# Mutational analysis of a nanobody designed against adenosylmethionine decarboxylase

The target is adenosylmethionine decarboxylase from an unclassified *Tenacibaculum*.

Target sequence: MKRLGYHGLWEINDSPSELLKFEKTIKPFMDAVADTANLTVLSRNFKQFSPYGVTGVFLLSESHLSIHTWPEHGYAALDLFSCKKFNASLIKELIKEHFETETIVFTSIERGLIDRLELKSQ

Starting nanobody, numbered sequentially along the chain: QVQLQESGGGLVQPGGSLRLSCAASGSKRRIYFMGWYRQAPGKQRELVAAINLFGKTDYADSVKGRFTISRDNAKNTVYLQMNSLKPEDTAVYYCTAFALRTGETYWGQGTQVTVSS

Backbone model:
């Protein structure tokens, strides 16, 4: 079965609030995810919320990478949609190291199952 | 803060080998990028090799096939094995490290490599 994209969703819980507040902490993490997953970043857009919280969106050659943080809840949502497979385990290790948490829930969704011949043969 | 200590520089004949080491201290966390830059007299500092936390490497074209970068994550230490050395490799070699938590790049004081007959 052919698929057009891979969508990884990480629920990052129980992170110290300080690590989620500011773009200066979030941007290096996003760059490291892109490097680890061998992704090509075309543009980077961030919104620093007042007093705290960050939204970041990277446009990729391979689609997109985004993060949303809620420091008051110790929570961040990380999304990677890519036409290429990526190593989710390495990204999990980055999350553990950077956000000081073991409480991570990962969901993987395959997108674009459009090959009718492949679908029939299953 | 992160302190970088280089070792292994010296004088070597053309065709010889040297192994550089650089240990990072002052961080409880693993360092995401570690690597080496070099600067010859009258030249700009240039990347030689870099390695990320997971072993992904990047090399300057001028050293590909002759130099090998590696790291020991438990020791926060990076190594540069330099083989088939040429006079053009003569430079001060600087260790560098990039820490994710701070978004900061750290530099060693440099070690001299001299390739001369």
């Amino acid at each position: 079965m052919k698929r057009l994209g891979y969508h990884g969703l990480w629920e990052i819980n129980d992170s110290p609030s300080e690590l989620l507040k500011f773009e200066k902490t979030i941007k290096p993490f996003m760059d490291a995810v892109a490097d680890t997953a061998n992704l090509t970043v075309l543009s980077r857009n961030f919104k620093q919320f007042s007093p705290y919280g960050v939204t970041g969106v990277f446009l990729l050659s391979e689609s997109h990478l985004s993060i949303h943080t809620w420091p008051e809840h110790g929570y961040a949502a990380l999304d990677l949609f890519s036409c290429k497979k990526f190593n989710a385990s390495l990204i999990k290790e980055l999350i553990k190291e950077h956000f000081e948490t073991e409480t991570i829930v990962f969901t993987s969704i395959e997108r674009g199952l459009i090959d009718r011949l492949e679908l029939k043969s299953q | 803060q992160v302190q970088l200590q280089e070792s292994g520089g010296g004088l070597v004949q053309p065709g010889g080998s040297l192994r550089l080491s650089c240990a990072a201290s002052g961080s409880k966390r693993r360092i995401y990028f570690m690597g080496w830059y070099r600067q010859a007299p009258g030249k700009q500092r240039e990347l030689v090799a870099a390695i990320n936390l997971f072993g992904k490497t990047d090399y300057a074209d001028s050293v590909k096939g002759r130099f090998t970068i590696s790291r020991d994550n438990a020791k926060n230490t990076v190594y540069l094995q330099m083989n088939s050395l040429k006079p053009e490799d003569t430079a001060v070699y600087y260790c560098t490290a990039f820490a994710l938590r701070t978004g900061e790049t750290y530099w060693g004081q440099g070690t001299q490599v001299t390739v001369s007959s």

All structures and binding effects described here are computed predictions, not laboratory measurements.

## 1. Positions 29 and 54

Mutating binder arginine 29 to asparagine and phenylalanine 54 to leucine greatly hurts predicted binding. In the starting design, Arg29 in CDR1 forms salt bridges with target Glu97 and Glu100, while Phe54 in CDR2 rests against target Thr36, Leu90, Glu93 and Leu94. The variant cannot be placed reliably, perhaps because it gives up both charge and aromatic surface.

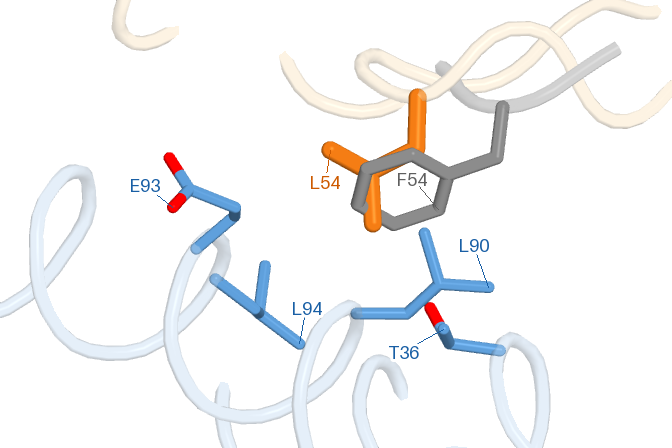
Phenylalanine 54 to leucine near target Thr36, Leu90, Glu93 and Leu94, with the old side chain gray, the new one orange and target residues blue. Only one of the repeated predictions is pictured each time, with dashes for its possible hydrogen bonds; some don't hold up in repeat predictions, and the text doesn't count them.

## 2. Positions 32 and 102

Mutating tyrosine 32 to phenylalanine and threonine 102 to isoleucine presumably makes the binder far inferior to the running best. Tyr32 in CDR1 hydrogen-bonds to the target's Ala32 backbone, Asp35 and Thr36; phenylalanine retains only packing against Ala32 and Leu94. Neither residue at CDR3 position 102 makes steady contact, so the missing hydroxyl is the likelier cause.

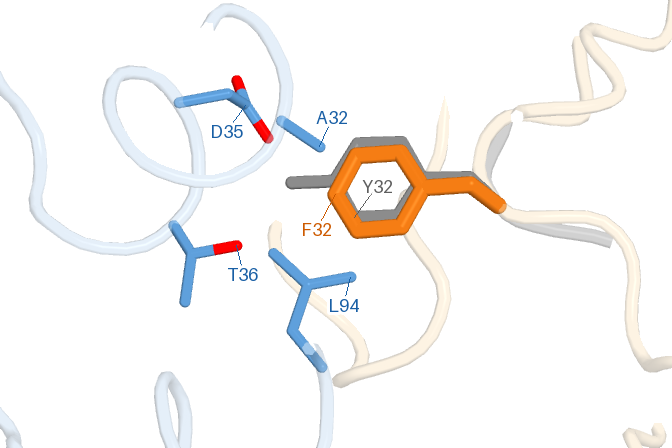
Tyrosine 32 to phenylalanine beside target Ala32, Asp35, Thr36 and Leu94.

## 3. Positions 32 and 52

Judged against the running best, tyrosine 32 to asparagine with asparagine 52 to glutamine confers sharply diminished predicted binding. No dependable pose emerges. Asparagine is probably too short to replace the tyrosine, and glutamine may overshoot the hydrogen bond that Asn52 in CDR2 makes with target Asp35.

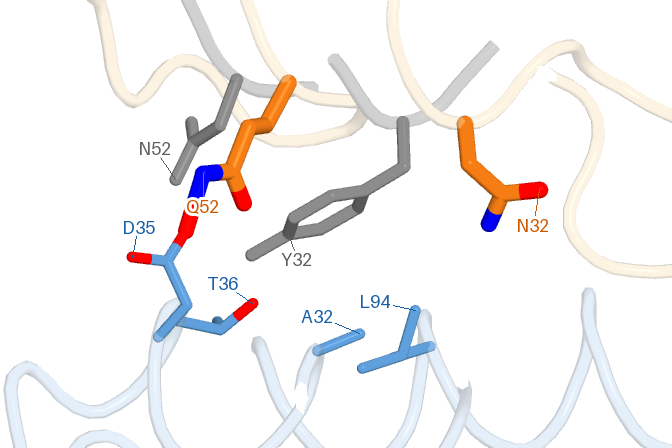
Tyrosine 32 to asparagine and asparagine 52 to glutamine near target Ala32, Asp35 and Thr36.

## 4. Positions 29 and 54

Changing arginine 29 to lysine and phenylalanine 54 to tryptophan helps predicted binding. Lys29 keeps the salt bridge with target Glu100 but now only packs against Glu97. Trp54 still covers target Leu90 and Leu94 and adds a hydrogen bond to Thr36, which phenylalanine cannot donate. This may outweigh the loss of binder Lys56's bond to the target's Asp35 backbone, although neither mutation is tested alone. Both carry forward in the new running best.

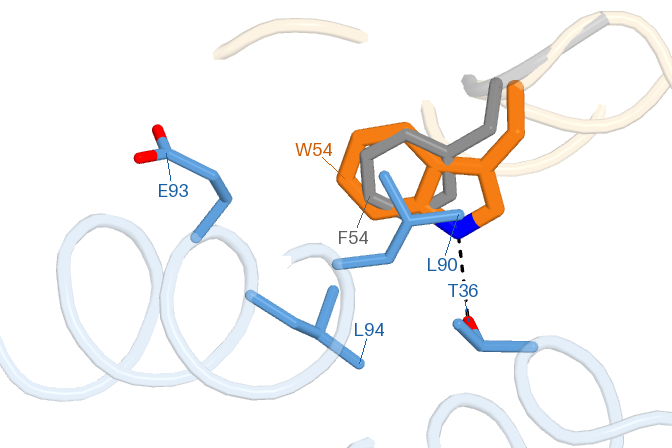
Phenylalanine 54 to tryptophan among target Thr36, Leu90, Glu93 and Leu94.

## 5. Positions 30 and 54

With arginine 30 to asparagine and tryptophan 54 to alanine, the binder is expected to fall far below the running best. Arg30 in CDR1 holds target Glu97 through a salt bridge and a backbone hydrogen bond. Removing its charge along with the tryptophan ring plausibly weakens two anchors, and no credible pose remains.

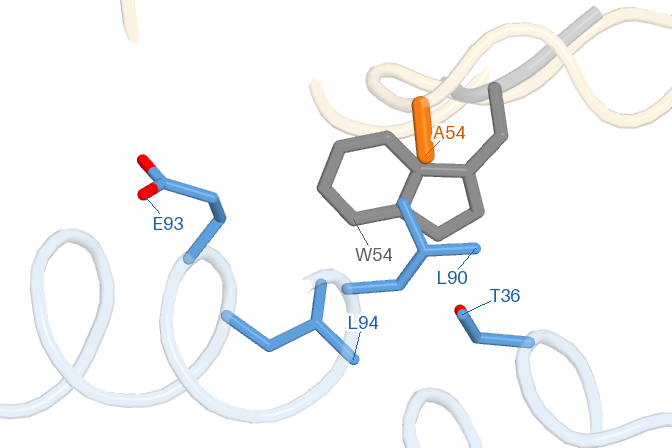
Tryptophan 54 to alanine near target Thr36, Leu90, Glu93 and Leu94.

## 6. Positions 30 and 101

Relative to the running best, arginine 30 to glutamine with arginine 101 to tyrosine confers diminished predicted binding. Gln30 preserves the backbone bond to target Glu97 but not the salt bridge. Arg101 in CDR3 reaches target Leu19, Glu100 and the backbones of Glu97 and His98, whereas tyrosine merely grazes His98. Binder Lys56 regains its backbone bond, apparently without compensating.

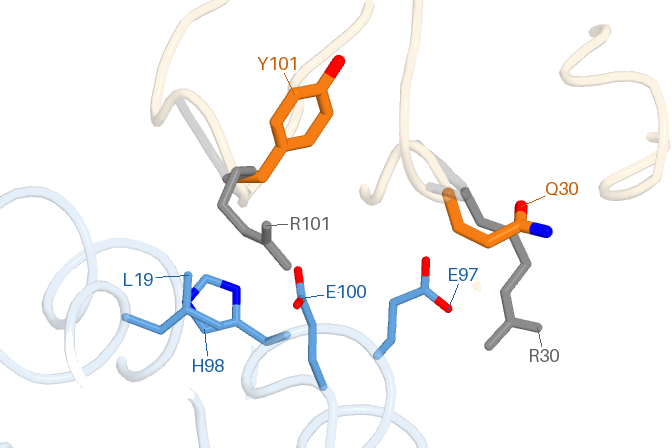
Arginine 101 to tyrosine and arginine 30 to glutamine near target Leu19, Glu97, His98 and Glu100.

## 7. Positions 52 and 54

Mutating asparagine 52 to alanine and tryptophan 54 to leucine severely hurts modelled binding, leaving the pose uncertain. Neither new side chain can hydrogen-bond as its predecessor does, to target Asp35 and Thr36 respectively. Leucine is hydrophobic but may be too small for the patch around target Leu90 and Leu94.

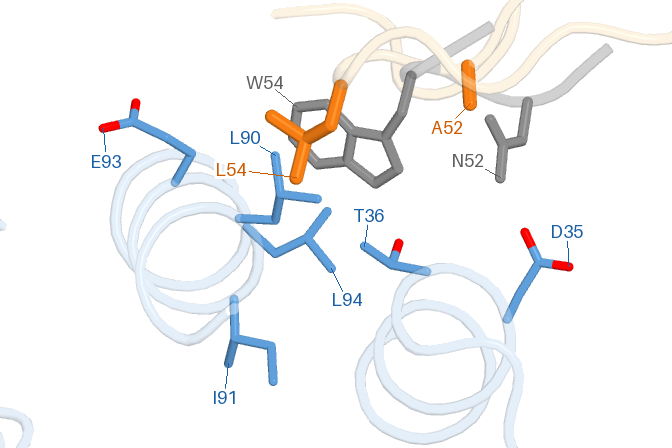
Tryptophan 54 to leucine and asparagine 52 to alanine near target Asp35, Thr36, Leu90 and Leu94.

## 8. Positions 33 and 100

Changing phenylalanine 33 to leucine and leucine 100 to isoleucine presumably leaves the binder much weaker than the running best. Phe33 in CDR1 leans on target Asp35, and Leu100 in CDR3 fits against target Pro28, Ala32 and Leu94. Both replacements remain nonpolar, yet no reliable pose forms, suggesting that shape matters at one or both sites.

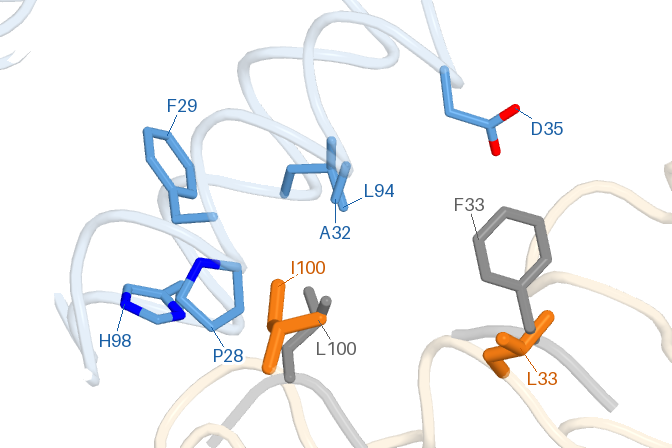
Leucine 100 to isoleucine and phenylalanine 33 to leucine near target Pro28, Ala32, Asp35 and Leu94.

## 9. Positions 29 and 100

Against the running best, lysine 29 to tyrosine with leucine 100 to phenylalanine confers greatly reduced predicted binding. The placement is unresolved. Tyrosine cannot form a salt bridge with target Glu100, and phenylalanine may crowd the space beside target Pro28 and Ala32.

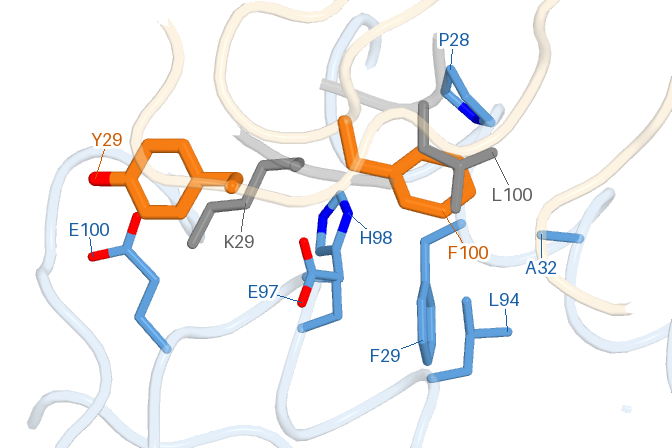
Leucine 100 to phenylalanine and lysine 29 to tyrosine near target Pro28, Ala32, Glu97 and Glu100.

## 10. Positions 30 and 98

Mutating arginine 30 to tyrosine and phenylalanine 98 to glycine strongly impairs computed binding, and no convincing complex results. Tyrosine removes the charge facing target Glu97. Glycine removes the ring that Phe98 sets against target Pro28 and may also loosen CDR3.

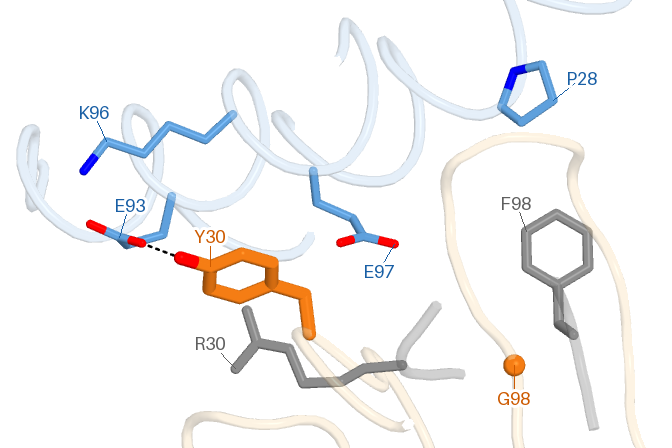
Arginine 30 to tyrosine and phenylalanine 98 to glycine near target Pro28, Glu93 and Glu97.

## 11. Positions 32 and 100

Tyrosine 32 to histidine with leucine 100 to tyrosine is expected to make the binder far inferior to the running best. The pose is undetermined. Both positions meet target Ala32 and Leu94, where histidine may fall short of the tyrosine's hydrogen-bond partners and a ring at 100 may fit poorly.

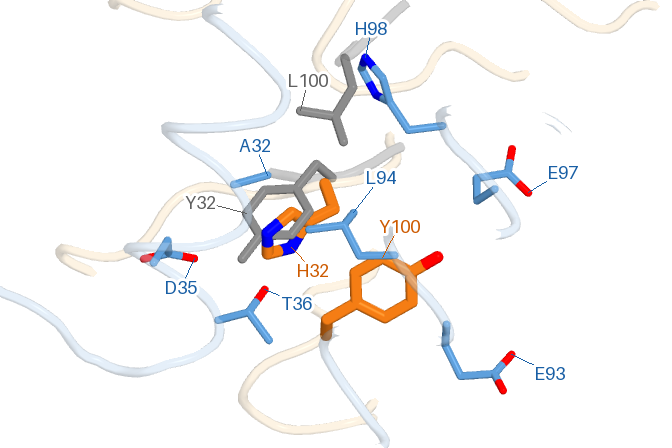
Tyrosine 32 to histidine and leucine 100 to tyrosine near target Ala32, Asp35, Thr36 and Leu94.

## 12. Positions 33 and 103

Compared with the running best, phenylalanine 33 to lysine with glycine 103 to asparagine confers much poorer predicted binding. Lys33 forms a salt bridge with target Asp35, Asn103 in CDR3 packs against target Pro28, and binder Lys56 recovers its backbone bond. However, binder Tyr32 loses its bond to the target's Thr36 backbone, and the ring at 33 is gone. These contacts do not readily explain so large a decline.

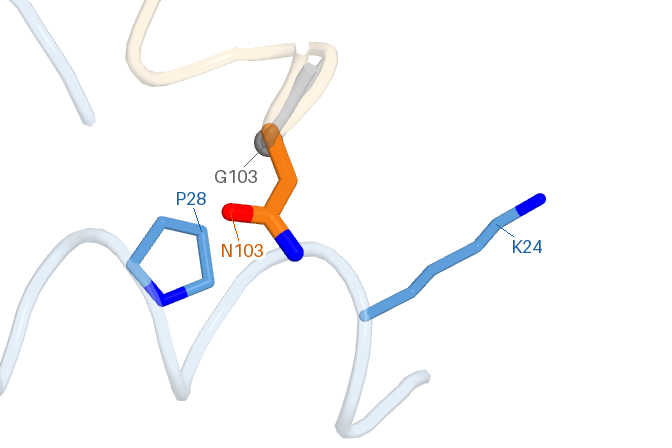
Glycine 103 to asparagine beside target Lys24 and Pro28.

## 13. Positions 30 and 32

Changing arginine 30 to lysine and tyrosine 32 to glutamine greatly hurts predicted binding, with no trustworthy pose. Lysine conserves the charge facing target Glu97, but glutamine offers no ring to lay against target Ala32 and Leu94.

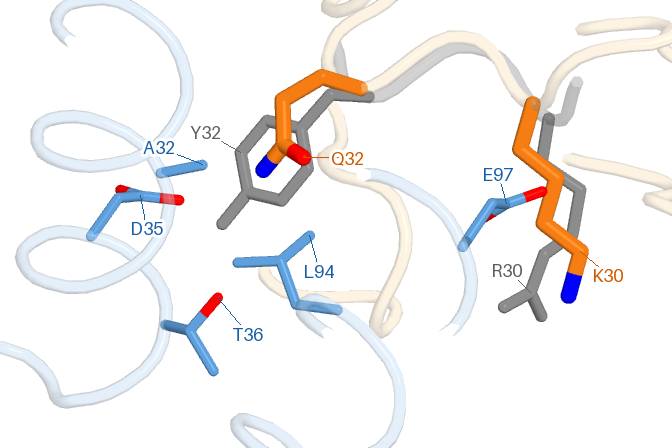
Tyrosine 32 to glutamine and arginine 30 to lysine, laid onto the earlier design's pose near target Ala32, Asp35, Thr36 and Glu97.

## 14. Positions 30 and 32

Arginine 30 to lysine with tyrosine 32 to phenylalanine presumably makes the binder inferior to the running best. Lys30 scarcely reaches target Glu97, and Phe32 packs against target Ala32, Asp35 and Leu94 without hydrogen bonds. Binder Lys29 also slips off Glu97, while Lys56 regains its backbone bond. This variant differs from the previous one only at position 32, so its smaller loss suggests that the ring itself helps hold the pose.

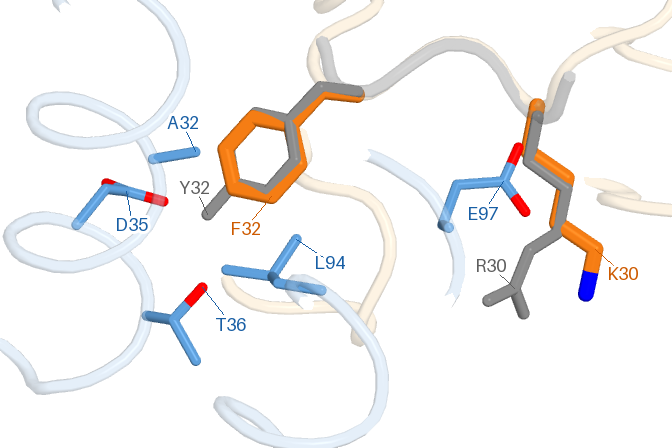
Tyrosine 32 to phenylalanine and arginine 30 to lysine near target Ala32, Asp35, Thr36 and Glu97.

## 15. Positions 33 and 101

Judged against the running best, phenylalanine 33 to tyrosine with arginine 101 to histidine confers improved predicted binding. Tyr33 keeps its packing against target Asp35 and adds a hydrogen bond, suiting that carboxylate. His101 only brushes target His98, surrendering the arginine's contacts, while binder Lys29 gains a bond to the target's Glu97 backbone. The new bonds may offset that loss, but the contributions cannot be separated. Both mutations join the running best.

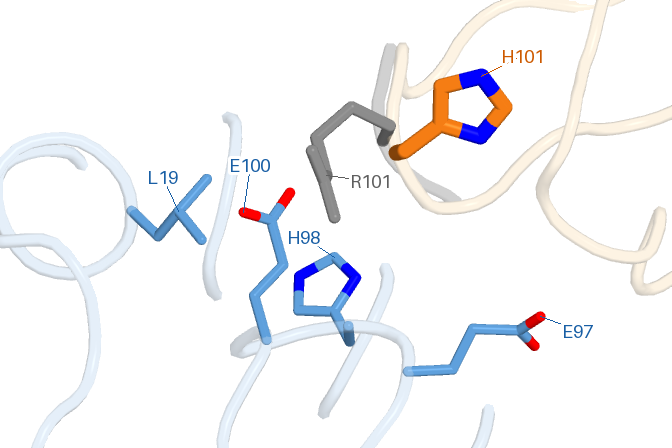
Arginine 101 to histidine near target Leu19, Glu97, His98 and Glu100.

## 16. Positions 30 and 103

Mutating arginine 30 to asparagine and glycine 103 to tryptophan sharply weakens modelled binding and leaves no settled pose. Arg30 now forms salt bridges with target Glu93 and Glu97, which asparagine cannot do. Tryptophan also adds bulk where glycine lies close to target Pro28.

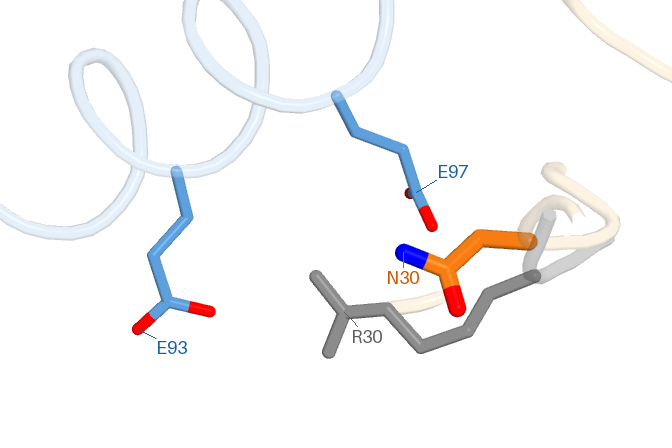
Arginine 30 to asparagine, laid onto the earlier design's pose beside target Glu93 and Glu97.

## 17. Positions 56 and 101

Lysine 56 to asparagine with histidine 101 to leucine is predicted to put the binder far behind the running best, without a reliable placement. Lys56 in CDR2 forms a salt bridge with target Asp35 and a hydrogen bond with Asn38. Since His101 makes little contact, losing the lysine is the more plausible cause.

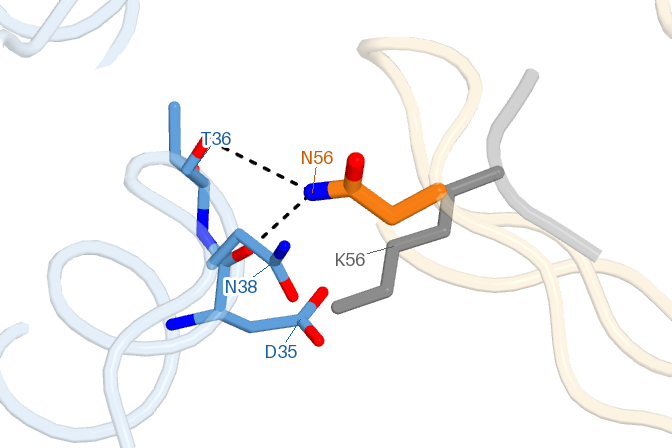
Lysine 56 to asparagine near target Asp35, Thr36 and Asn38.

## 18. Positions 53 and 54

Relative to the running best, leucine 53 to phenylalanine with tryptophan 54 to phenylalanine confers greatly diminished predicted binding. Phe53 in CDR2 loses the leucine's faint contact with target Leu94. Phe54 covers the same patch as tryptophan but lacks the bond to target Thr36. Binder Lys56 regains its backbone bond, but Lys29 and Tyr32 lose theirs to target Glu97 and Thr36, suggesting a wider shift.

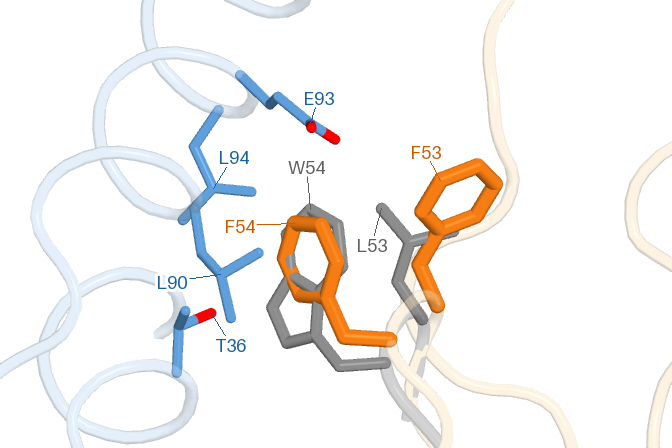
Tryptophan 54 to phenylalanine and leucine 53 to phenylalanine near target Thr36, Leu90, Glu93 and Leu94.

## Final design and interface preferences

The best design overall is variant 15, which carries Lys29, Tyr33, Trp54 and His101. It has a confidently modelled interface and is predicted to bind better than the starting nanobody.

Final sequence: QVQLQESGGGLVQPGGSLRLSCAASGSKKRIYYMGWYRQAPGKQRELVAAINLWGKTDYADSVKGRFTISRDNAKNTVYLQMNSLKPEDTAVYYCTAFALHTGETYWGQGTQVTVSS

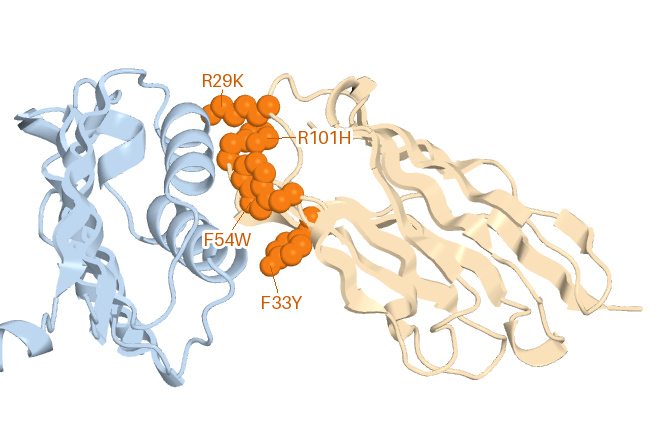
The final complex, with the target pale blue, the binder pale orange and side chains that differ from the start as orange spheres.

Because the mutations come in pairs, preferences at single positions remain inferences. The predictions favor aromatic binder residues that also donate hydrogen bonds: Tyr32, Tyr33 and Trp54 engage target Asp35 or Thr36, and Tyr32 and Trp54 also cover the neighboring hydrophobic surface around Leu94. Binder Asn52 and Lys56 complete the polar network at Asp35.

The target's acidic Glu93, Glu97 and Glu100 appear best matched by positive charge at binder positions 29 and 30, with lysine accepted at 29 and arginine preferred at 30. Binder Phe98 and Leu100 supply nonpolar packing at target Pro28, whereas position 101 can give up its arginine, at least alongside Tyr33.

The predictions argue against neutralizing binder positions 29, 30 or 56, removing the hydroxyl at 32, removing the rings at 32, 33, 54 or 98, altering Asn52, reshaping Leu100 or enlarging Gly103.